Mutations in a minibinder against a Streptomyces PadR family regulator

The target was a PadR family transcriptional regulator from an unclassified Streptomyces, or possibly one domain of it: MLELSILGFLYEEPLHGYELKERIKALSGHVRPVSDGALYPAITRLVDAGLLDQHTEPGSGAAPRRILSLTDTGRADLLERLRHPKQAEITDQVRFNTLLSFLRHLGDPREQAAVLRRRQEFLLAPTSFFYEDGEPVRAEQAGDLFRQGMLRVARATGTAERAWLAEAIELLEA

The starting design was a minibinder of 63 residues: HLTEEEEGEEFYETEKKIRERLIAHAKARGDKKMEDIATEGLEFIQKVKEKFGPIFLMEYMSQ

In silico complex, binder last:
């Protein structure tokens, strides 16, 4: 997830480390901080793997500035991650939203639609029945005010996502 | 302001229309795999609604 975001933002243009950090932070709507303890080891791993170049420029001040850019291998690696996401990246809402943020980079609407169809198929799958003492369990009967609110929001979100996926796939496959 | 039953019927109709749209699109493309998946999904929500009612379907799909 963090590696995908690093590659995804650098696909468009080279960035300084601080610019990259701010863009990744903004991707979550400022609800999840991006620590230096997670970010810079991930950058180091990607540089060591040959996916990023790290170029130091003399700053106008005393401290050098580091510019990060994708290598050709890094660009190909990003596109492959977007074409063939892991199943958890399809089924986990947060990870899927990260994929969505960079899916424009694929350029081919058929490849974009194929990724969306994997999420759509997941969301269409039948849900197992829940039973308690031989009776179906209803969400509102099983929870308090706050649980009822969580389930109501999840229900509305699921419907909106299914509706949007149907529309988007039609447009991409037209 | 909708009653719970009315909310359940509206939820069902929305989810049904989504799946009908998918089926129509899959047929137009000759995409048999997607047609089968969407048809099974439609049949599933129809069966749950018929057996347990629209309020149960709505609550069940929120989990």
């Amino acid at each position: 997830m963090l590696e995908l975001s690093i590659l995804g933002f650098l696909y468009e243009e080279p960035l300084h480390g601080y610019e990259l950090k701010e863009r990744i932070k903004a991707l979550s709507g400022h609800v999840r901080p991006v620590s230096d303890g997670a970010l810079y080891p991930a950058i180091t791993r990607l540089v060591d793997a040959g996916l990023l170049d790290q170029h130091t420029e003399p700053g106008s001040g005393a401290a050098p500035r580091r510019i990060l850019s994708l290598t050709d291998t890094g660009r190909a690696d990003l596109l492959e991650r977007l074409r063939h996401p892991k199943q958890a990246e399809i089924t986990d809402q947060v990870r899927f939203n990260t994929l969505l943020s960079f899916l424009r980079h694929l350029g081919d609407p058929r490849e974009q639609a194929a990724v969306l169809r994997r999420r759509q198929e997941f969301l269409l799958a039948p849900t197992s029945f829940f039973y308690e003492d031989g009776e179906p369990v209803r969400a509102e009967q099983a929870g308090d005010l706050f649980r009822q609110g969580m389930l109501r929001v999840a229900r509305a979100t699921g419907t909106a996502e299914r509706a949007w996926l149907a529309e988007a796939i039609e447009l991409l496959e037209a | 302001h909708l009653t719970e039953e009315e909310e359940g019927e509206e939820f069902y109709e929305t989810e049904k229309k989504i799946r009908e749209r998918l089926i129509a699109h899959a047929k137009a493309r000759g995409d048999k795999k997607m047609e089968d998946i969407a048809t099974e999904g439609l049949e599933f929500i129809q069966k749950v609604k018929e057996k347990f009612g629209p309020i149960f379907l709505m609550e069940y799909m929120s989990q």

The site combined a helical surface of the target, rich in arginine and glutamate, with a loop region that included Pro126, Thr127 and Pro136. The binder's first helix lay against the helical surface, while its second and third helices reached both that surface and the loop. Every target residue named here is numbered above 100, so lower numbers always belong to the binder.

The structures and binding outcomes that follow were all computed, and none was measured. Each trial made one mutation in the current lead, meaning the best design up to that point.

Trial 1. Changing Met61 to Gln, in the third helix, left predicted binding essentially unchanged. The methionine had only grazed the target's Arg162, and the glutamine lay just as loosely against Arg155 and Arg162. There was apparently little to lose or gain, and the starting design remained the current lead.

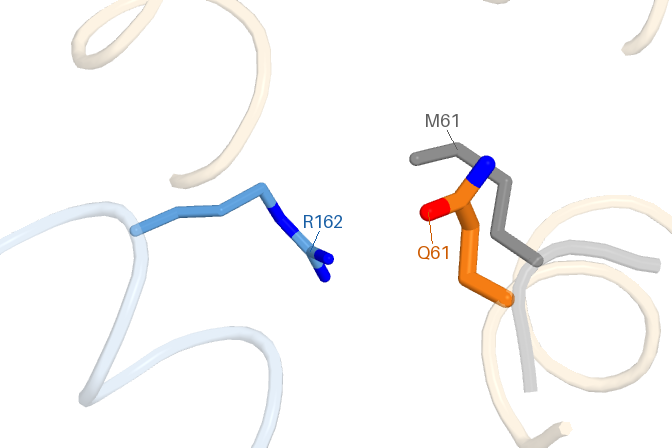
Met61 to Gln is shown beside the target's Arg162, with the old side chain in gray, the new one in orange and the target residue in blue. These views use one predicted model apiece and draw its polar contacts as dashes; the text goes by what most predictions agree on, which may be fewer bonds.

Trial 2. Gly41 to Ser, in the second helix, was predicted to improve binding greatly. Glycine, having no side chain, had scarcely reached the target's Leu124. Serine rested against that leucine and hydrogen-bonded to its backbone. A small polar side chain probably suited this spot because it could fill a narrow gap while satisfying an exposed backbone group. This design became the current lead.

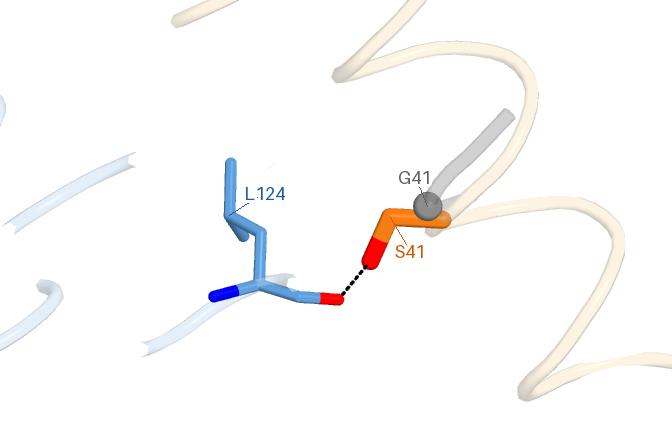
Gly41 to Ser is shown with the target's Leu124.

Trial 3. With Phe11 changed to Leu in the first helix, the design scored above the current lead. Both side chains made only glancing contact with the target's Arg155 and Thr159. Elsewhere, the binder's Glu59 left the like-charged Glu140 but also lost its packing against Arg138, so the contacts offered no clear explanation. Leu11 was carried forward with Ser41.

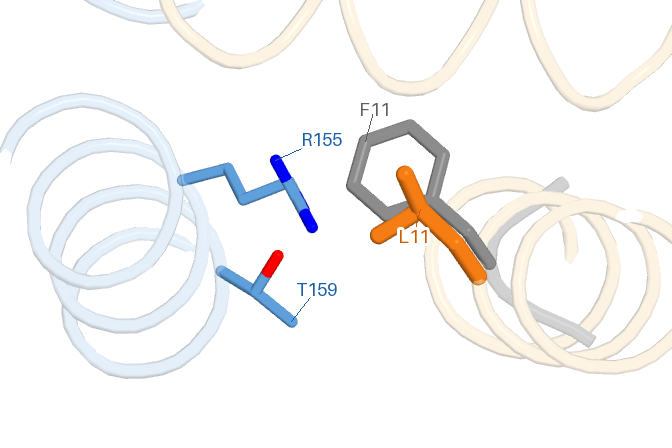
Phe11 to Leu is shown with the target's Arg155 and Thr159.

Trial 4. Lys51 to Glu, in the second helix, made no real difference to predicted binding. The lysine's salt bridge to the target's Glu135 disappeared, and the glutamate found no lasting partner. Either that bridge was worth little, or new packing, including that of the binder's Phe52 against Phe129 and Tyr131, made up for it. The mutation was not kept.

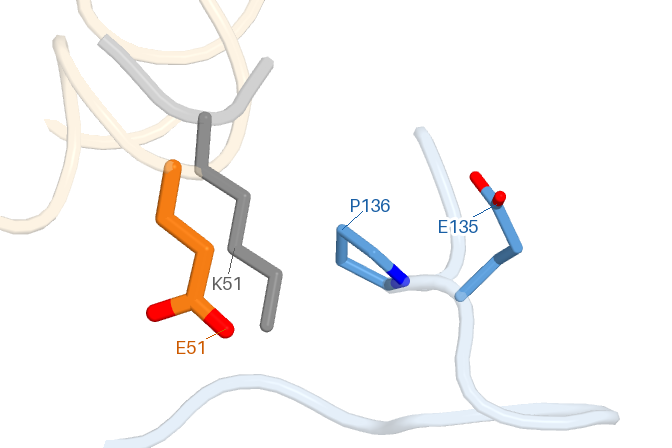
Lys51 to Glu is shown with the target's Glu135 and Pro136.

Trial 5. Predicted binding was sharply reduced when Tyr60, in the third helix, was changed to Pro. The tyrosine had hydrogen-bonded to the backbone of the target's Thr127 and leaned against Phe129, whereas proline merely brushed Gln148. The binder shifted, gaining contacts along its first helix while its Ser62 lost hold of Leu151. Proline lacks both the reach of tyrosine and the amide hydrogen that supports a helix, and either could have mattered. Tyr60 stayed.

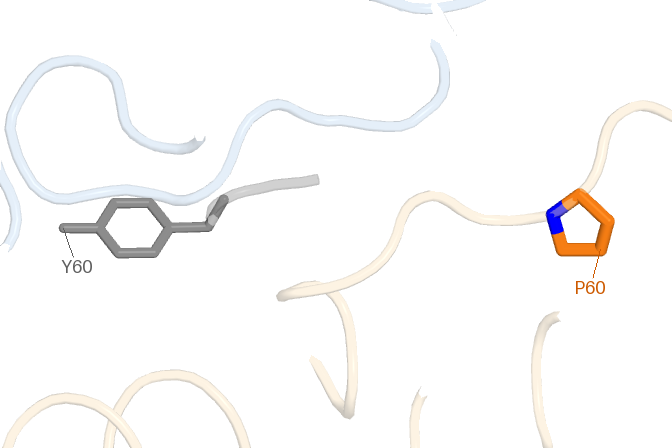
Tyr60 to Pro is shown with the old binder laid onto the new pose.

Trial 6. Leu22 to Glu, in the first helix, scored about level with the current lead. Leucine had sat against the target's Gln120, Leu124 and Ala166. Glutamate kept only Gln120, but added a hydrogen bond to it. The polar bond may have offset the lost hydrophobic contact, and the current lead was retained.

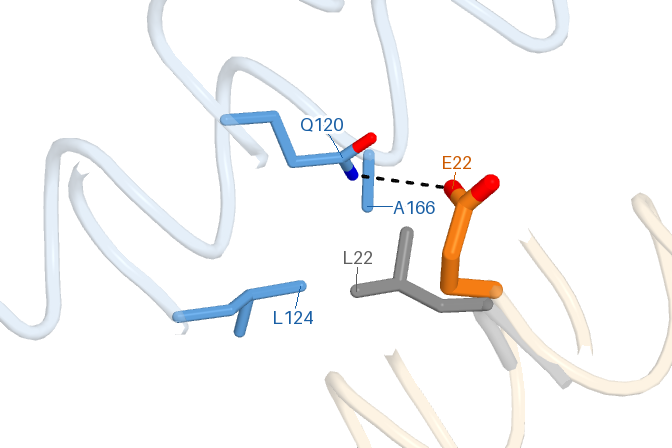
Leu22 to Glu is shown with the target's Gln120, Leu124 and Ala166.

Trial 7. The design carrying Tyr60 to Arg was predicted to bind far worse. Arginine still hydrogen-bonded to the backbone of the target's Thr127, and the residue also reached Phe122 and made a main-chain bond with Ser128. However, the packing against Phe129 was gone, the binder moved, and its Ser62 again parted from Leu151. A bond to Thr127 was seemingly not enough without the fit of the aromatic ring. The mutation was dropped.

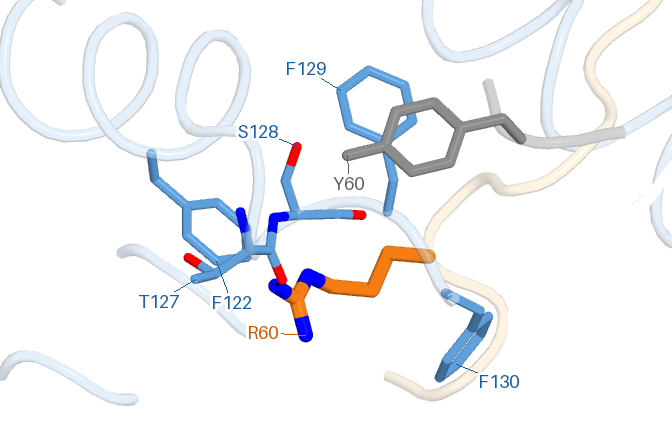
Tyr60 to Arg is shown with the target's Phe122, Thr127, Ser128 and Phe129, the old binder laid onto the new pose.

Trial 8. Met58 to Tyr, in the third helix, was predicted to impair binding severely. Like methionine, tyrosine lay against the target's Arg155, and it added a hydrogen bond to Thr159. But the binder settled differently, and its Tyr60 and Ser62 lost their bonds to the backbones of Thr127 and Leu151. The rigid ring probably could not fit where the flexible methionine had without displacing the helix. Met58 was kept.

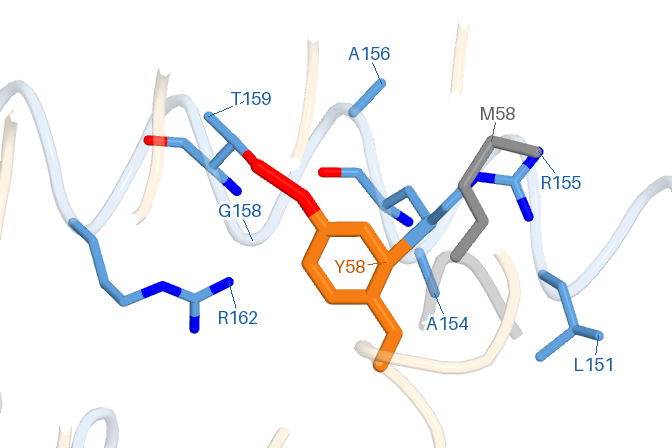
Met58 to Tyr is shown with target residues including Leu151, Arg155 and Thr159, the old binder laid onto the new pose.

Trial 9. Phe52 to Gln, in the second helix, scored below the current lead. The ring had rested on Pro136 and Arg138 in the target's loop, while glutamine only skimmed these residues and Glu135. Aromatic rings sit well against proline and arginine, and losing that flat surface was the likely cost. The phenylalanine remained.

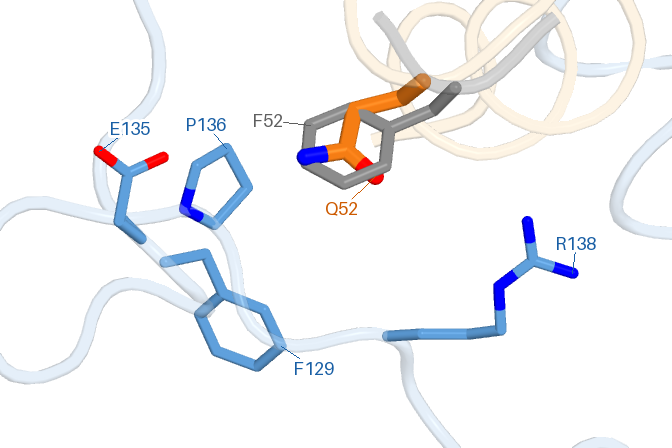
Phe52 to Gln is shown with the target's Phe129, Glu135, Pro136 and Arg138.

Trial 10. Predicted binding was about unchanged by Met34 to Arg, in the second helix. Methionine had lain across the target's Arg117, Gln120 and Glu121. Arginine formed a salt bridge with Glu121, but it also sat near the positive Arg117, and the binder's Lys33 lost its own bridge to Glu121. Gains and losses appeared to cancel on this patch of mixed charge, and the mutation was not adopted.

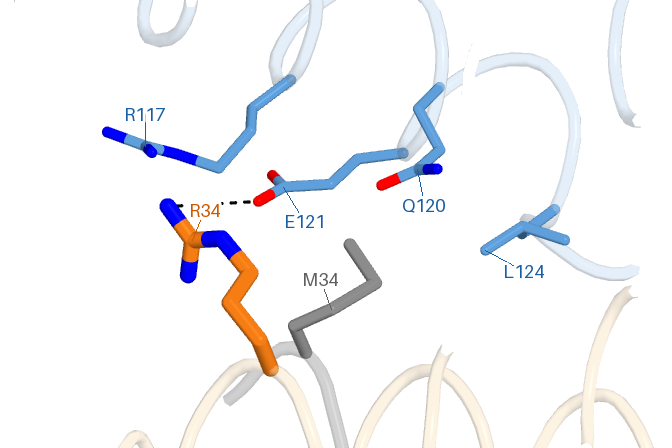
Met34 to Arg is shown with the target's Arg117, Gln120, Glu121 and Leu124.

Trial 11. His25 to Asn, in the first helix, was predicted to impair binding. Both residues touched the target's Glu170, but only histidine hydrogen-bonded to Glu173. Asparagine can also donate a hydrogen bond, so its shorter reach was probably the problem. Contacts gained elsewhere did not compensate, and His25 stayed.

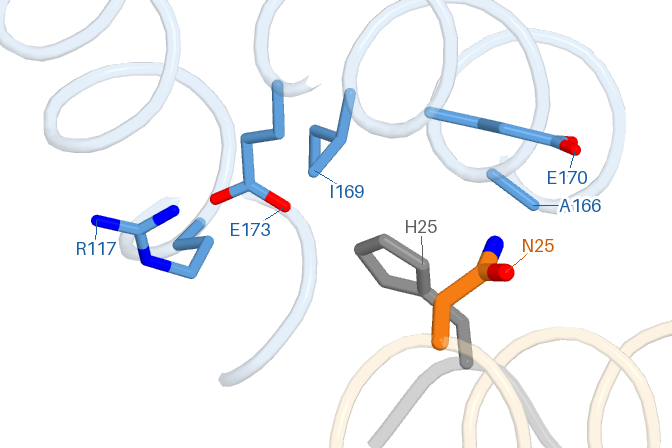
His25 to Asn is shown with target residues including Glu170 and Glu173.

Trial 12. With Leu22 changed to Val, the design was predicted to bind better. Valine kept the contact with the target's Gln120 and gave up Leu124 and Ala166. Meanwhile the binder's Arg21 settled against Ala166, Phe52 against Phe129 and Glu59 against Arg138. The smaller side chain may have let other residues seat more closely, although its own contacts did not explain the gain. Val22 joined Ser41 and Leu11 in the current lead.

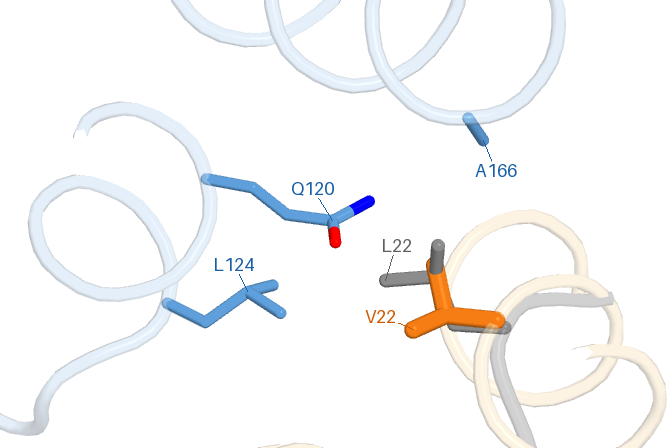
Leu22 to Val is shown with the target's Gln120, Leu124 and Ala166.

Trial 13. Glu15 to Lys, in the first helix, scored far below the current lead. Glutamate had made a salt bridge with the target's Arg162 and a hydrogen bond with Thr159. Lysine made neither and hardly reached Thr159. The reversal also put a positive charge near Arg155 and Arg162, which probably added to the penalty. Glu15 was retained.

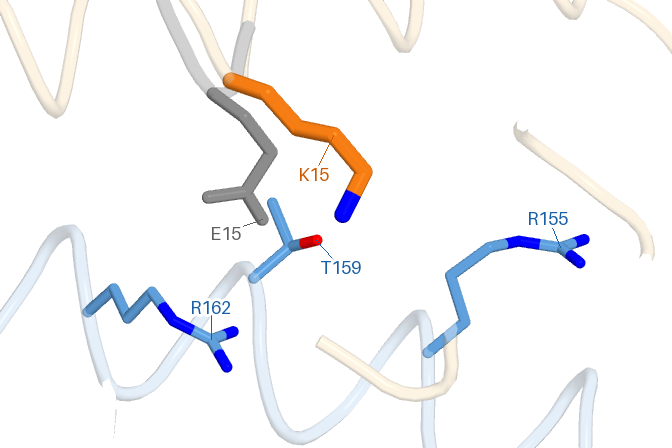
Glu15 to Lys is shown with the target's Arg155, Thr159 and Arg162.

Trial 14. Changing Met61 to Phe had no appreciable effect on predicted binding. The ring made firmer contact with the target's Arg162 than methionine had. Since glutamine had also been neutral here, the position seemed to tolerate quite different side chains without rewarding them. The current lead stood.

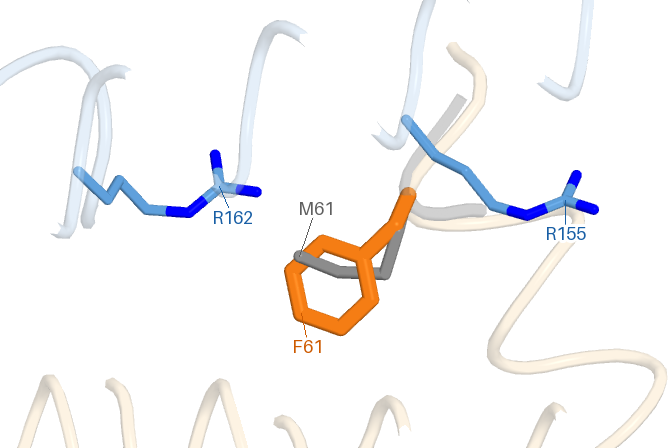
Met61 to Phe is shown with the target's Arg155 and Arg162.

Trial 15. Predicted binding was reduced by Tyr60 to Phe. In the current lead, tyrosine hydrogen-bonded to both the backbone and the side chain of the target's Thr127 and lay against Phe129. Without the hydroxyl, the bonds vanished and the ring only grazed Thr127. The loss was milder than those seen earlier with proline and arginine, which suggested that ring and hydroxyl both contributed. The tyrosine was kept.

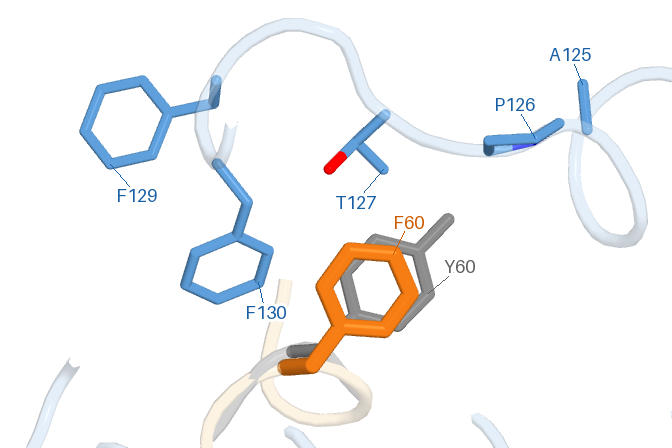
Tyr60 to Phe is shown with target residues including Pro126, Thr127 and Phe129.

Trial 16. The design with Met34 changed to Leu was predicted to bind about as well as the current lead. Leucine touched the target's Arg117, Gln120 and Glu121 more lightly than methionine had. Together with the arginine result, this implied that methionine's close fit was not essential. The mutation was not carried forward.

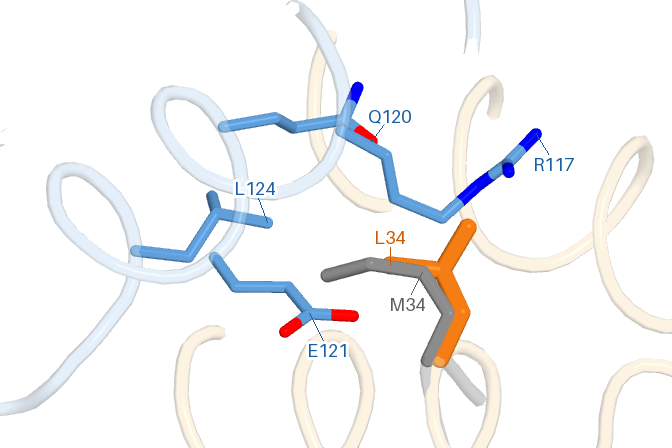
Met34 to Leu is shown with the target's Arg117, Gln120, Glu121 and Leu124.

Trial 17. Phe44 to His, in the second helix, left predicted binding much the same. Histidine took over the contact with the target's Pro126, so either flat ring appeared to serve. The binder's Tyr60 lost its bond to the side chain of Thr127 but kept the one to the backbone, hinting that the latter mattered more. Phe44 remained.

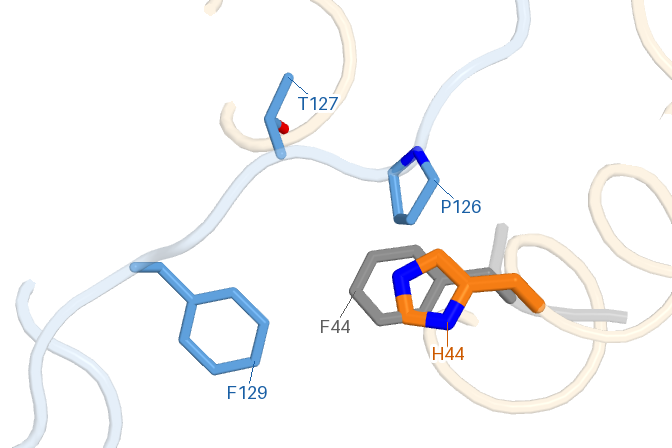
Phe44 to His is shown with the target's Pro126, Thr127 and Phe129.

Trial 18. Arg21 to Gln, in the first helix, scored roughly even with the current lead. Glutamine lost touch with the target's Glu167 but stayed against Ala166 and Glu170, replacing the salt bridge to Glu170 with a hydrogen bond. A neutral donor was apparently sufficient there, and the current lead was unchanged.

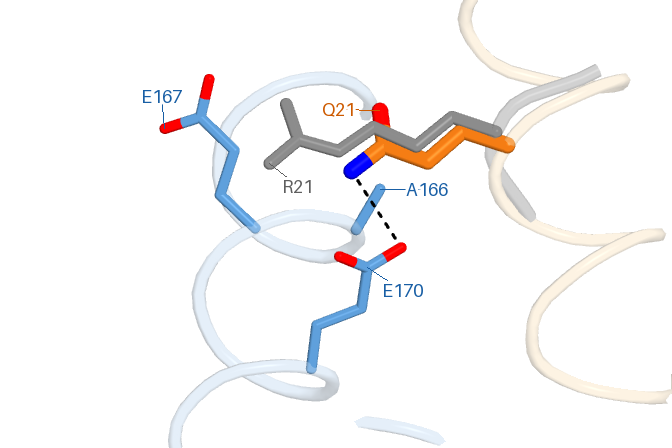
Arg21 to Gln is shown with the target's Ala166, Glu167 and Glu170.

The best design overall carried Phe11 to Leu, Leu22 to Val and Gly41 to Ser. It was predicted to bind far better than the starting design, and its interface was modelled with confidence.

Its sequence was: HLTEEEEGEELYETEKKIRERVIAHAKARGDKKMEDIATESLEFIQKVKEKFGPIFLMEYMSQ

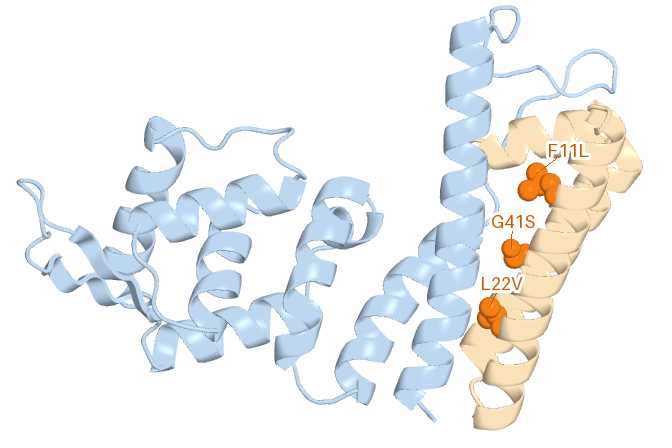
The whole final complex is shown with the target in pale blue, the binder in pale orange and the side chains that differ from the start as orange spheres.

For this target, the predictions favored a binder that hydrogen-bonded to exposed backbone, with a small serine at position 41 for Leu124 and a tyrosine at 60 for Thr127. The bond from Ser62 to Leu151 may belong with these, since it was lost whenever the binder shifted, but position 62 was never itself mutated. On the target's helices, they favored an acidic Glu15 facing Thr159 and Arg162, and a donor at 25, such as histidine, long enough to reach Glu173. Against the loop they favored an aromatic ring at 52. Leucine at 11 and valine at 22 did better than the larger hydrophobic residues they replaced, for less certain reasons.

Binder positions 21, 34, 44, 51 and 61 accepted the substitutions tried without clear gain or loss. The predictions argued against a positive charge at 15, a shorter side chain at 25, a polar amide at 52, a bulky ring at 58, and every replacement tried for Tyr60. New local contacts were a poor trade when they came with a shift that pulled the third helix away from its backbone partners on the target.